# Interface edits in a minibinder against heat shock protein 15

The target is heat shock protein 15.

Target sequence: MDNVRLDKWLWAARFFKTRALAKKAIDGGKVEVDGAKAKTSKAVSPGMMVRVPQGWDVLEVEVLEISEKRRGAPEAQALYRETEQSRQRRERESESRRQAREAFQHPLKRPDKRARRDIKRFQREQGDEP

Starting binder sequence: SNKKIKIMKKLYKLQKKTFKKYKKEIKKLKKSGDKAAAEMKAIILSQKLNEKQAELDELAADGDDETKAVAEKYATDIDKMHMELFEYRPQ

Predicted starting complex, target first:
């Protein structure tokens, strides 16, 4: 086995709960391989670089091994390695999101429970209309 | 376990309604050029999806096969919602 379809590999690596979701992400242009948006027919081999959404984050991982089987989390994690650049970018973006949420919730350093559920406060902070 | 399934259905139904409402608002904000507002609403919605997934996982942890099957269905649907939401992430 010299390669595996990208959708199957993403599913085997546990980036998506189903192959159909992985395929949808590829078809939607959300997955990149070696710097280019992946095509439906893309196959992957060790050494390729994959950018893939995971929740609100985007991970860049090097393919270490191919697999056609979805196993447990430790085996799936062995299929790839996240780059240091990707980890640092994720941490910076996560911190930026945390700071923005904190400013939204507590402009005077007081907790505001409704900020977690209240769109009106978010709109006021954007200054659209008083 | 029948009680757990009823709770999970109510939680998912509320999440689906919330997702639809927020998505509509996010689209309007993007069309009007309010990228920061659209992003903040998308971040908040993403957090709500994560919280709902955690609640469903907790309810299913010691559930029977039927309860776990319902939880898996809703987890798959929540993953779909995350993928839709990713469209509104800054590029």
């Amino acid at each position: 086995m010299d390669n595996v379809r990208l959708d199957k590999w993403l599913w085997a690596a546990r980036f998506f709960k189903t192959r159909a979701l992985a395929k949808k992400a590829i078809d939607g242009g959300k997955v990149e391989v070696d710097g280019a948006k992946a095509k439906t027919s893309k196959a992957v081999s060790p050494g390729m670089m994959v950018r893939v959404p995971q929740g609100w984050d985007v991970l860049e991982v090097e393919v270490l091994e191919i697999s056609e089987k979805r196993r447990g989390a430790p085996e799936a994690q062995a299929l790839y390695r996240e780059t240091e650049q990707s980890r640092q970018r994720r941490e910076r973006e996560s911190e930026s999101r945390r700071q923005a949420r904190e400013a939204f919730q507590h402009p005077l350093k007081r907790p505001d429970k409704r900020a977690r559920r209240d769109i009106k406060r978010f709109q006021r902070e954007q200054g659209d209309e008083p | 376990s029948n009680k757990k399934i009823k709770i999970m259905k109510k939680l998912y139904k509320l999440q689906k309604k919330t997702f639809k409402k927020y998505k509509k608002e996010i689209k309007k904000l993007k069309k009007s050029g309010d990228k920061a507002a659209a992003e903040m609403k998308a971040i908040i919605l993403s957090q709500k999806l994560n919280e709902k997934q955690a609640e469903l996982d907790e309810l299913a942890a010691d559930g029977d096969d039927e309860t776990k099957a319902v939880a898996e269905k809703y987890a798959t649907d929540i993953d779909k919602m995350h993928m839709e939401l990713f469209e509104y992430r800054p590029q």

All structures and binding effects described here are inferred by computation and have not been measured.

## Contacting and noncontacting sites in and near helices 2 and 3

Trial 1. If A37L is made, binding to the target is likely to be poorer. Binder A37, in helix 2, has no stable target contact, and the leucine variant cannot be placed reliably, so contacts do not explain the cost of the larger side chain. The starting design remains the incumbent, the best design so far, on which each next edit is made.

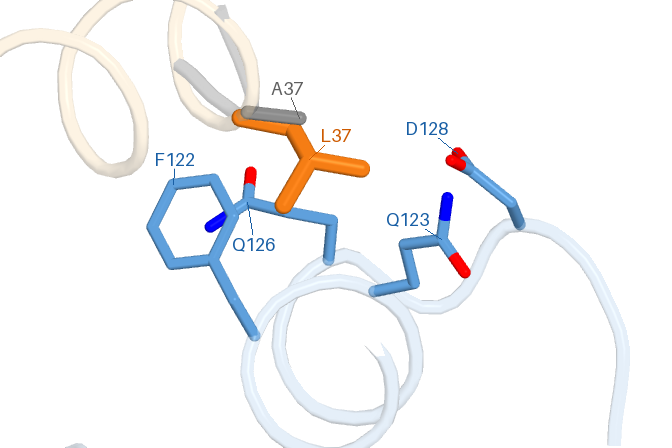
A37L overlaid on the earlier pose, with the old side chain gray, the new one orange, and target F122, Q123, Q126 and D128 blue. In every panel, a dashed line is a polar contact in that particular model; the discussion ignores those that don't recur across predictions.

Trial 2. For binding to the target, A75D is predicted to be strongly detrimental. Binder A75, in helix 3, rests against target K17. Aspartate could in principle pair with that lysine, but the variant has no dependable binding geometry. The site may be too confined for a carboxylate, and alanine stays.

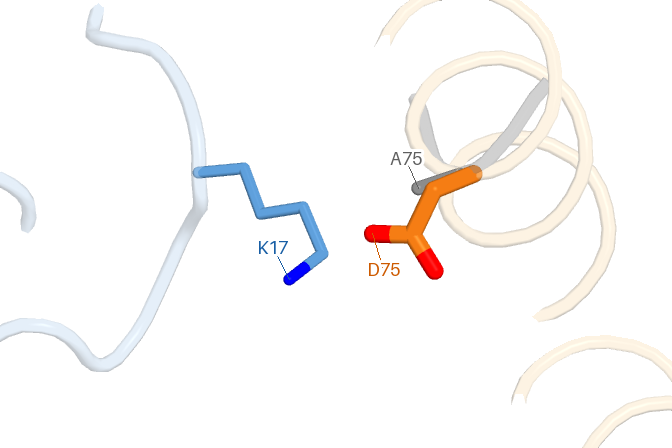
A75D overlaid on the earlier pose, beside target K17.

Trial 3. In the D34Y variant, predicted recognition of the target is poorer. Binder D34 lies in a loop and makes no lasting target contact. With tyrosine, the arrangement of the complex is uncertain, leaving the loss unexplained. The edit is dropped.

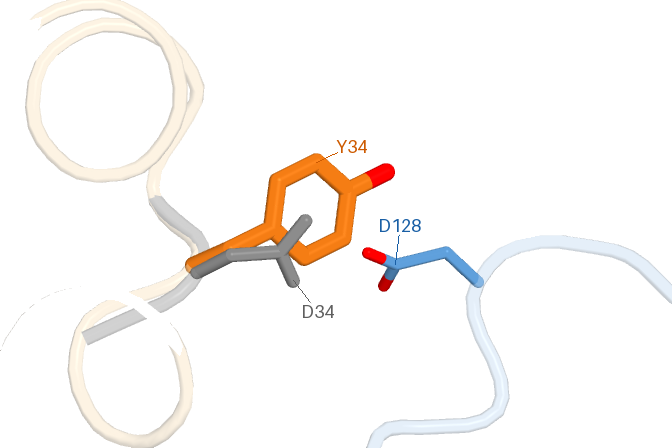
D34Y overlaid on the earlier pose, with target D128.

Trial 4. With K48R, the modelled association with the target seems to deteriorate. Binder K48, in helix 2, has no consistent partner on the target, and arginine preserves its charge. The variant's position is too uncertain to suggest a cause, and the incumbent stands.

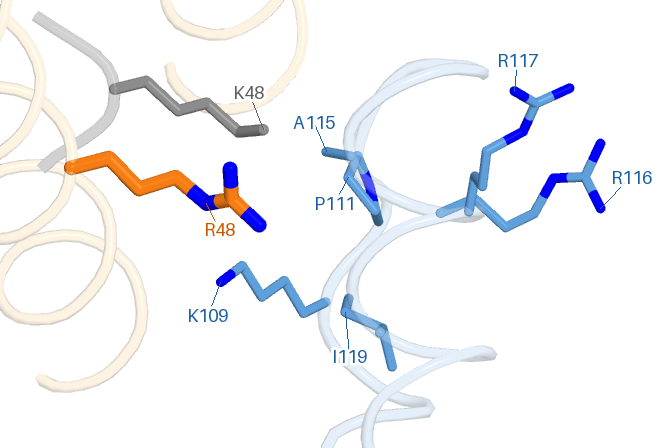
K48R with target K109, P111, A115, R116, R117 and I119.

Trial 5. If M40A is made, binding is expected to weaken. Binder M40, in helix 2, lies against target A100. Shortening it plausibly removes useful nonpolar contact, although the variant gives no trustworthy complex in which to check this. Methionine is retained.

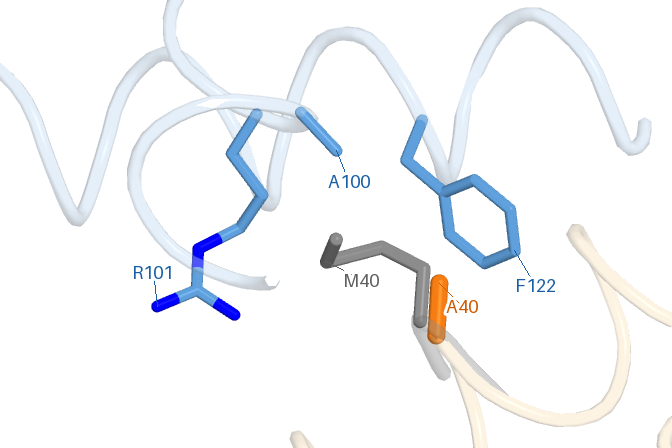
M40A with target A100, R101 and F122.

## The surface around target W56

Trial 6. For binding, A42W is computed to be highly detrimental. The methyl group of binder A42, in helix 2, sits against target W56. The variant finds no well-defined placement, suggesting that a bulky indole would crowd the target's ring. The incumbent is unchanged.

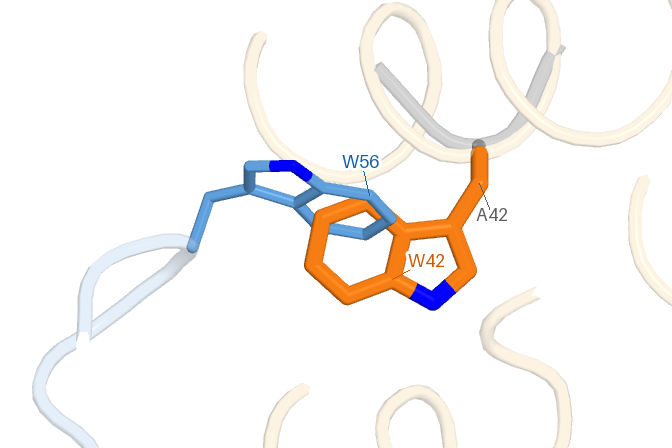
A42W overlaid on the earlier pose, beside target W56.

Trial 7. In the I43M variant, recognition of the target is predicted to be better. Binder I43, in helix 2, touches target W56, R97 and R101, whereas methionine keeps only W56 and R97. The binder shifts, and its M83 leaves target F16. The contacts alone do not account for the gain, but a flexible, unbranched side chain may fit more comfortably than β-branched isoleucine. The variant becomes the incumbent.

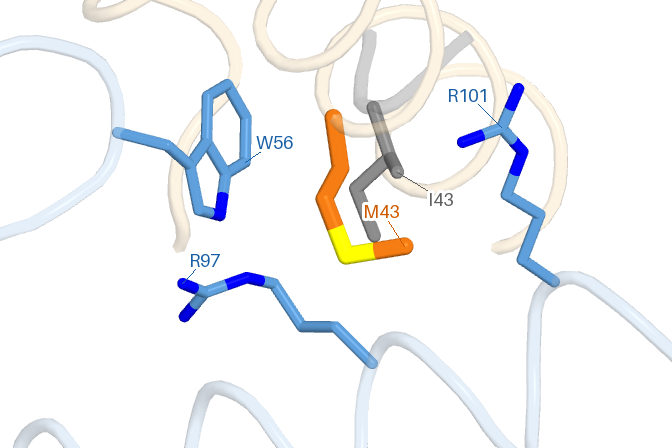
I43M with target W56, R97 and R101.

Trial 8. With R89M, the computed association seems to deteriorate sharply. Binder R89, in the C-terminal loop, lies against target W56, hydrogen-bonds to its backbone and forms a salt bridge with target E93. Methionine cannot reproduce those polar interactions, which may be why the variant cannot be positioned with confidence. Arginine stays.

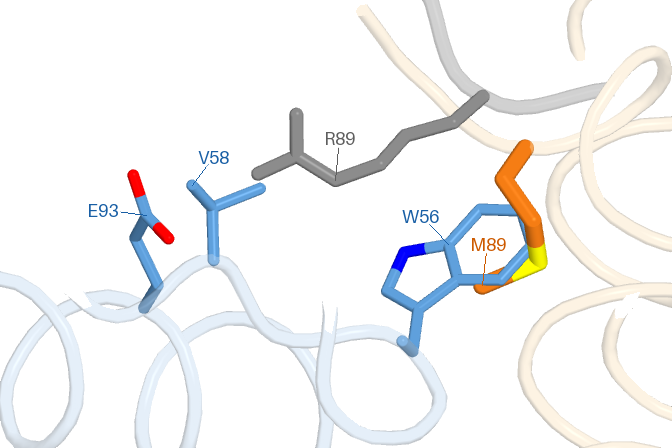
R89M overlaid on the earlier pose, with target W56, V58 and E93.

## Helix 3 along target K17 to K30

Trial 9. If A75Q is made, binding is likely to be much poorer. Glutamine replaces the binder alanine that meets target K17, and no reliable complex emerges. Since neutral glutamine and charged aspartate both fare badly, added size or polarity is a more plausible cause than charge alone. The edit is set aside.

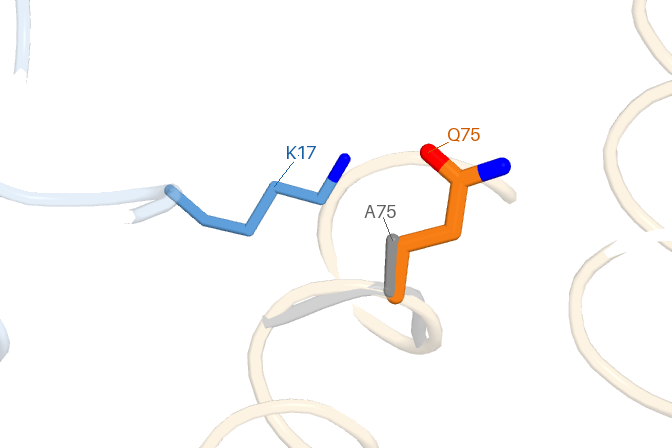
A75Q overlaid on the earlier pose, beside target K17.

Trial 10. For binding to the target, M83L is predicted to be beneficial. Binder M83, in helix 3, contacts target L21, K24 and A25. Leucine keeps K24 and A25 and exchanges L21 for K30. It is hydrophobic but less flexible than methionine, so it may settle against the alanine and the hydrocarbon portions of the lysines at a lower entropic cost. M83L joins I43M in the incumbent.

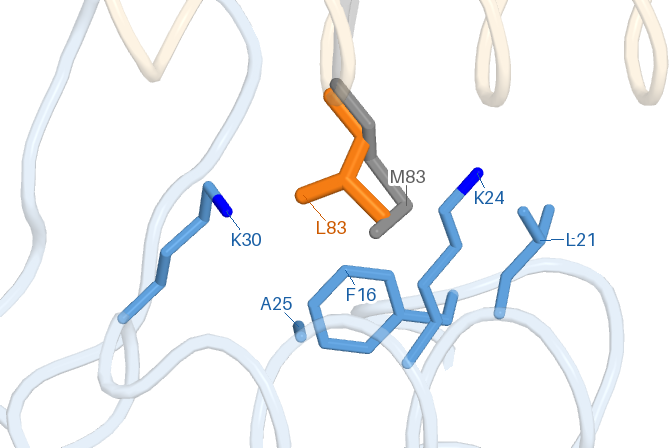
M83L with target F16, L21, K24, A25 and K30.

## Target P53 to V58 and the nearby arginines

Trial 11. In the M43L variant, predicted recognition is essentially intact. The binder repositions, but leucine touches target W56 and R97 just as methionine does. Together with the isoleucine result, this suggests that the site suits a nonpolar side chain without β-branching. With no clear gain, the incumbent keeps M43.

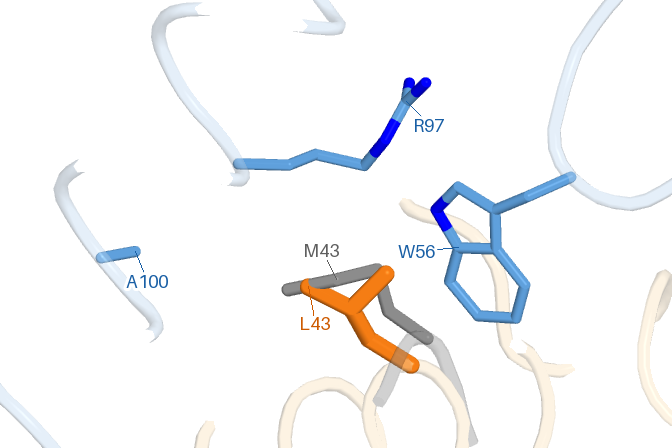
M43L with target W56, R97 and A100.

Trial 12. With M43D, the modelled association seems to weaken. Aspartate preserves the contacts with target W56 and R97 and adds salt bridges to target R97 and R101. As the pose changes, binder D79 also gains a hydrogen bond to the backbone of target K17. These additions may not repay the cost of stripping water from a carboxylate and losing nonpolar surface beside the tryptophan. The edit is not kept.

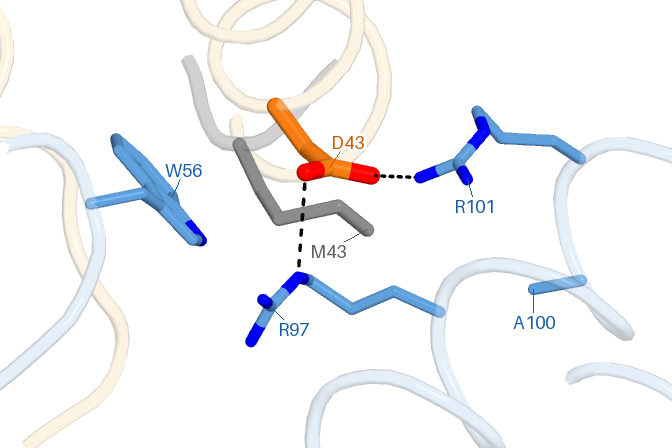
M43D with target W56, R97, A100 and R101.

Trial 13. If F86Y is made, binding is expected to be far poorer. Binder F86, in helix 3, nestles against target K30, P53 and V58. Tyrosine has the same neighbors in a shifted pose, so the contacts offer no direct explanation. Its hydroxyl may lack room or a hydrogen-bond partner in this largely nonpolar site. Phenylalanine stays.

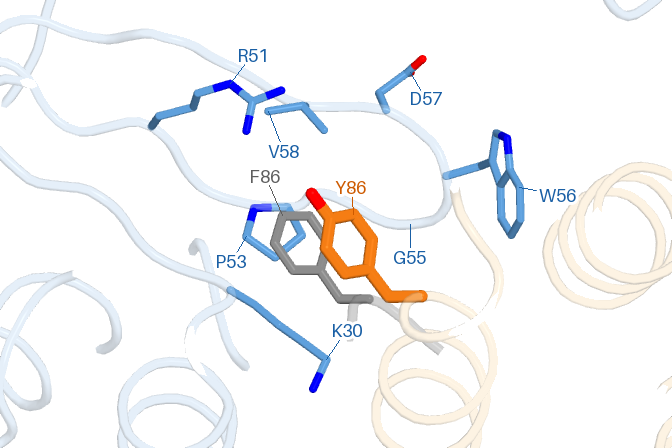
F86Y with target K30, R51, P53, G55, W56, D57 and V58.

Trial 14. For binding, S46Q is predicted to be severely detrimental. Both serine and glutamine touch target W56 from binder helix 2. In the variant, binder L85 and P90 also meet W56, but binder H82 leaves target G55 and binder R89 loses its salt bridge to target E93. The longer side chain may disturb interactions worth more than those it brings. The incumbent keeps S46.

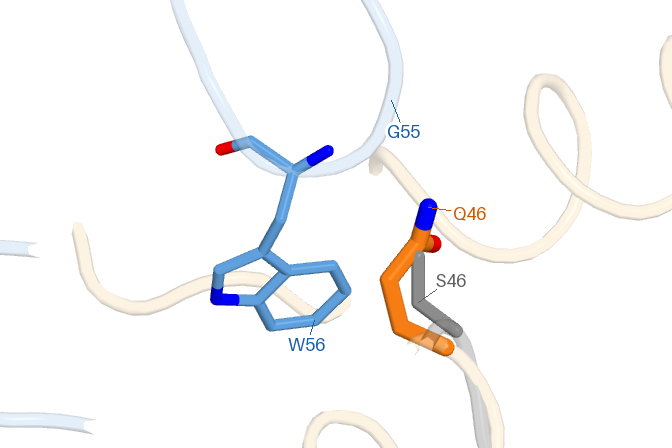
S46Q with target G55 and W56, the old binder overlaid on the new pose.

## The loop around target F15 to K17

Trial 15. In the D79Q variant, computed recognition of the target is better. Binder D79, in helix 3, simply rests against target K17. Glutamine hydrogen-bonds to the backbone of target F15 and K17 and lies against target F16 and L21. Its longer reach, and an amide that can both donate and accept hydrogen bonds, probably suit this loop.

The binder also moves: its E72 forms a salt bridge with target K17, and its L83 gains target F16 while leaving K24 and K30. These changes may contribute as well. D79Q is carried into the incumbent alongside I43M/M83L.

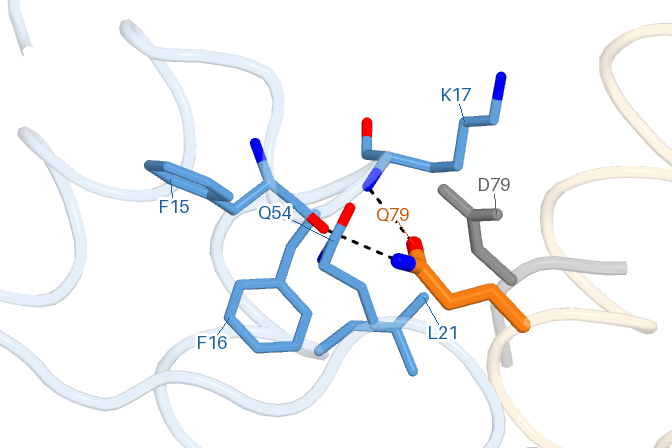
D79Q with target F15, F16, K17, L21 and Q54.

## Charge pairs with target E93 and R101

Trial 16. With R89F, the predicted association seems to deteriorate greatly. Phenylalanine still touches target W56 but loses arginine's hydrogen bond to that residue's backbone and its salt bridge to target E93. In the altered pose, binder L85 reaches W56, while binder E72 parts from target K17 and binder L83 from target A25. As with methionine, nonpolar bulk appears unable to replace the guanidinium group. The edit is dropped.

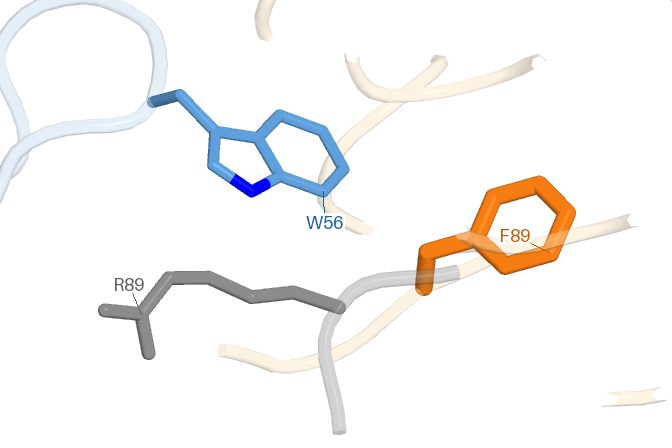
R89F with target W56, the old binder overlaid on the new pose.

Trial 17. If E51D is made, binding is likely to be comparable. Binder E51, in helix 2, forms a salt bridge with target R101, whereas the shorter aspartate has no persistent target contact. The binder shifts, bringing its M43 against R101. The salt bridge may contribute little, or the new packing may offset its loss. The incumbent keeps E51.

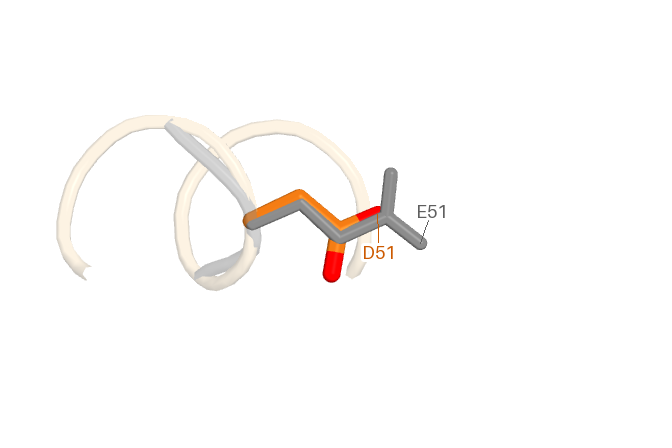
E51D with the old binder overlaid on the new pose and no target residue near enough to draw.

## The interface as a whole

The best design overall is I43M/D79Q/M83L. It is predicted to bind far better than the starting design, and its interface is modelled with confidence.

Final binder sequence: SNKKIKIMKKLYKLQKKTFKKYKKEIKKLKKSGDKAAAEMKAMILSQKLNEKQAELDELAADGDDETKAVAEKYATDIQKMHLELFEYRPQ

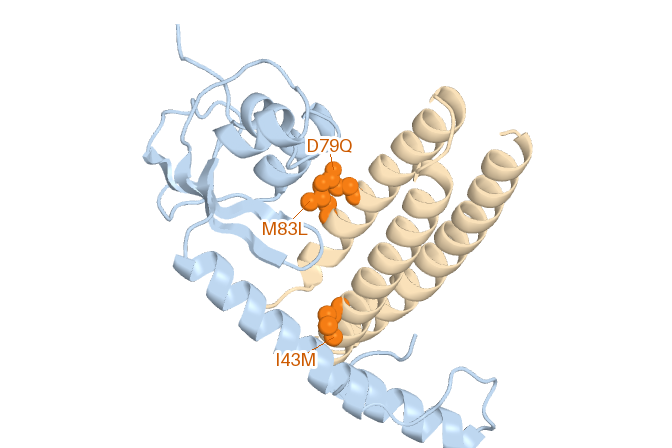
The whole final complex, with the target pale blue, the binder pale orange and the side chains that differ from the start as orange spheres.

The predictions favor a binder that fits closely around target W56. On binder helix 2, this means small residues at 42 and 46 and methionine or leucine at 43. In the binder's C-terminal loop, it means arginine at 89, which engages both the W56 backbone and target E93.

Along binder helix 3, the predictions favor alanine at 75, glutamine at 79 for the backbone of target F15 and K17, leucine at 83 against target F16, L21 and A25, and phenylalanine at 86 against target K30, P53 and V58. Binder E72 pairs with target K17, though its contribution is untested, and the pairing of binder E51 with target R101 appears replaceable.

The binder changes they disfavor are added bulk at 42 or 46, larger polar residues at 75, aspartate at 43, a ring hydroxyl at 86 and nonpolar replacements at 89. They also prefer binder D34, A37, M40 and K48 to the alternatives tried, although none holds a steady target contact in the final complex. Extra contacts, even salt bridges, do not by themselves improve predicted binding, and the fit of each side chain's size and polarity to its site appears to matter more.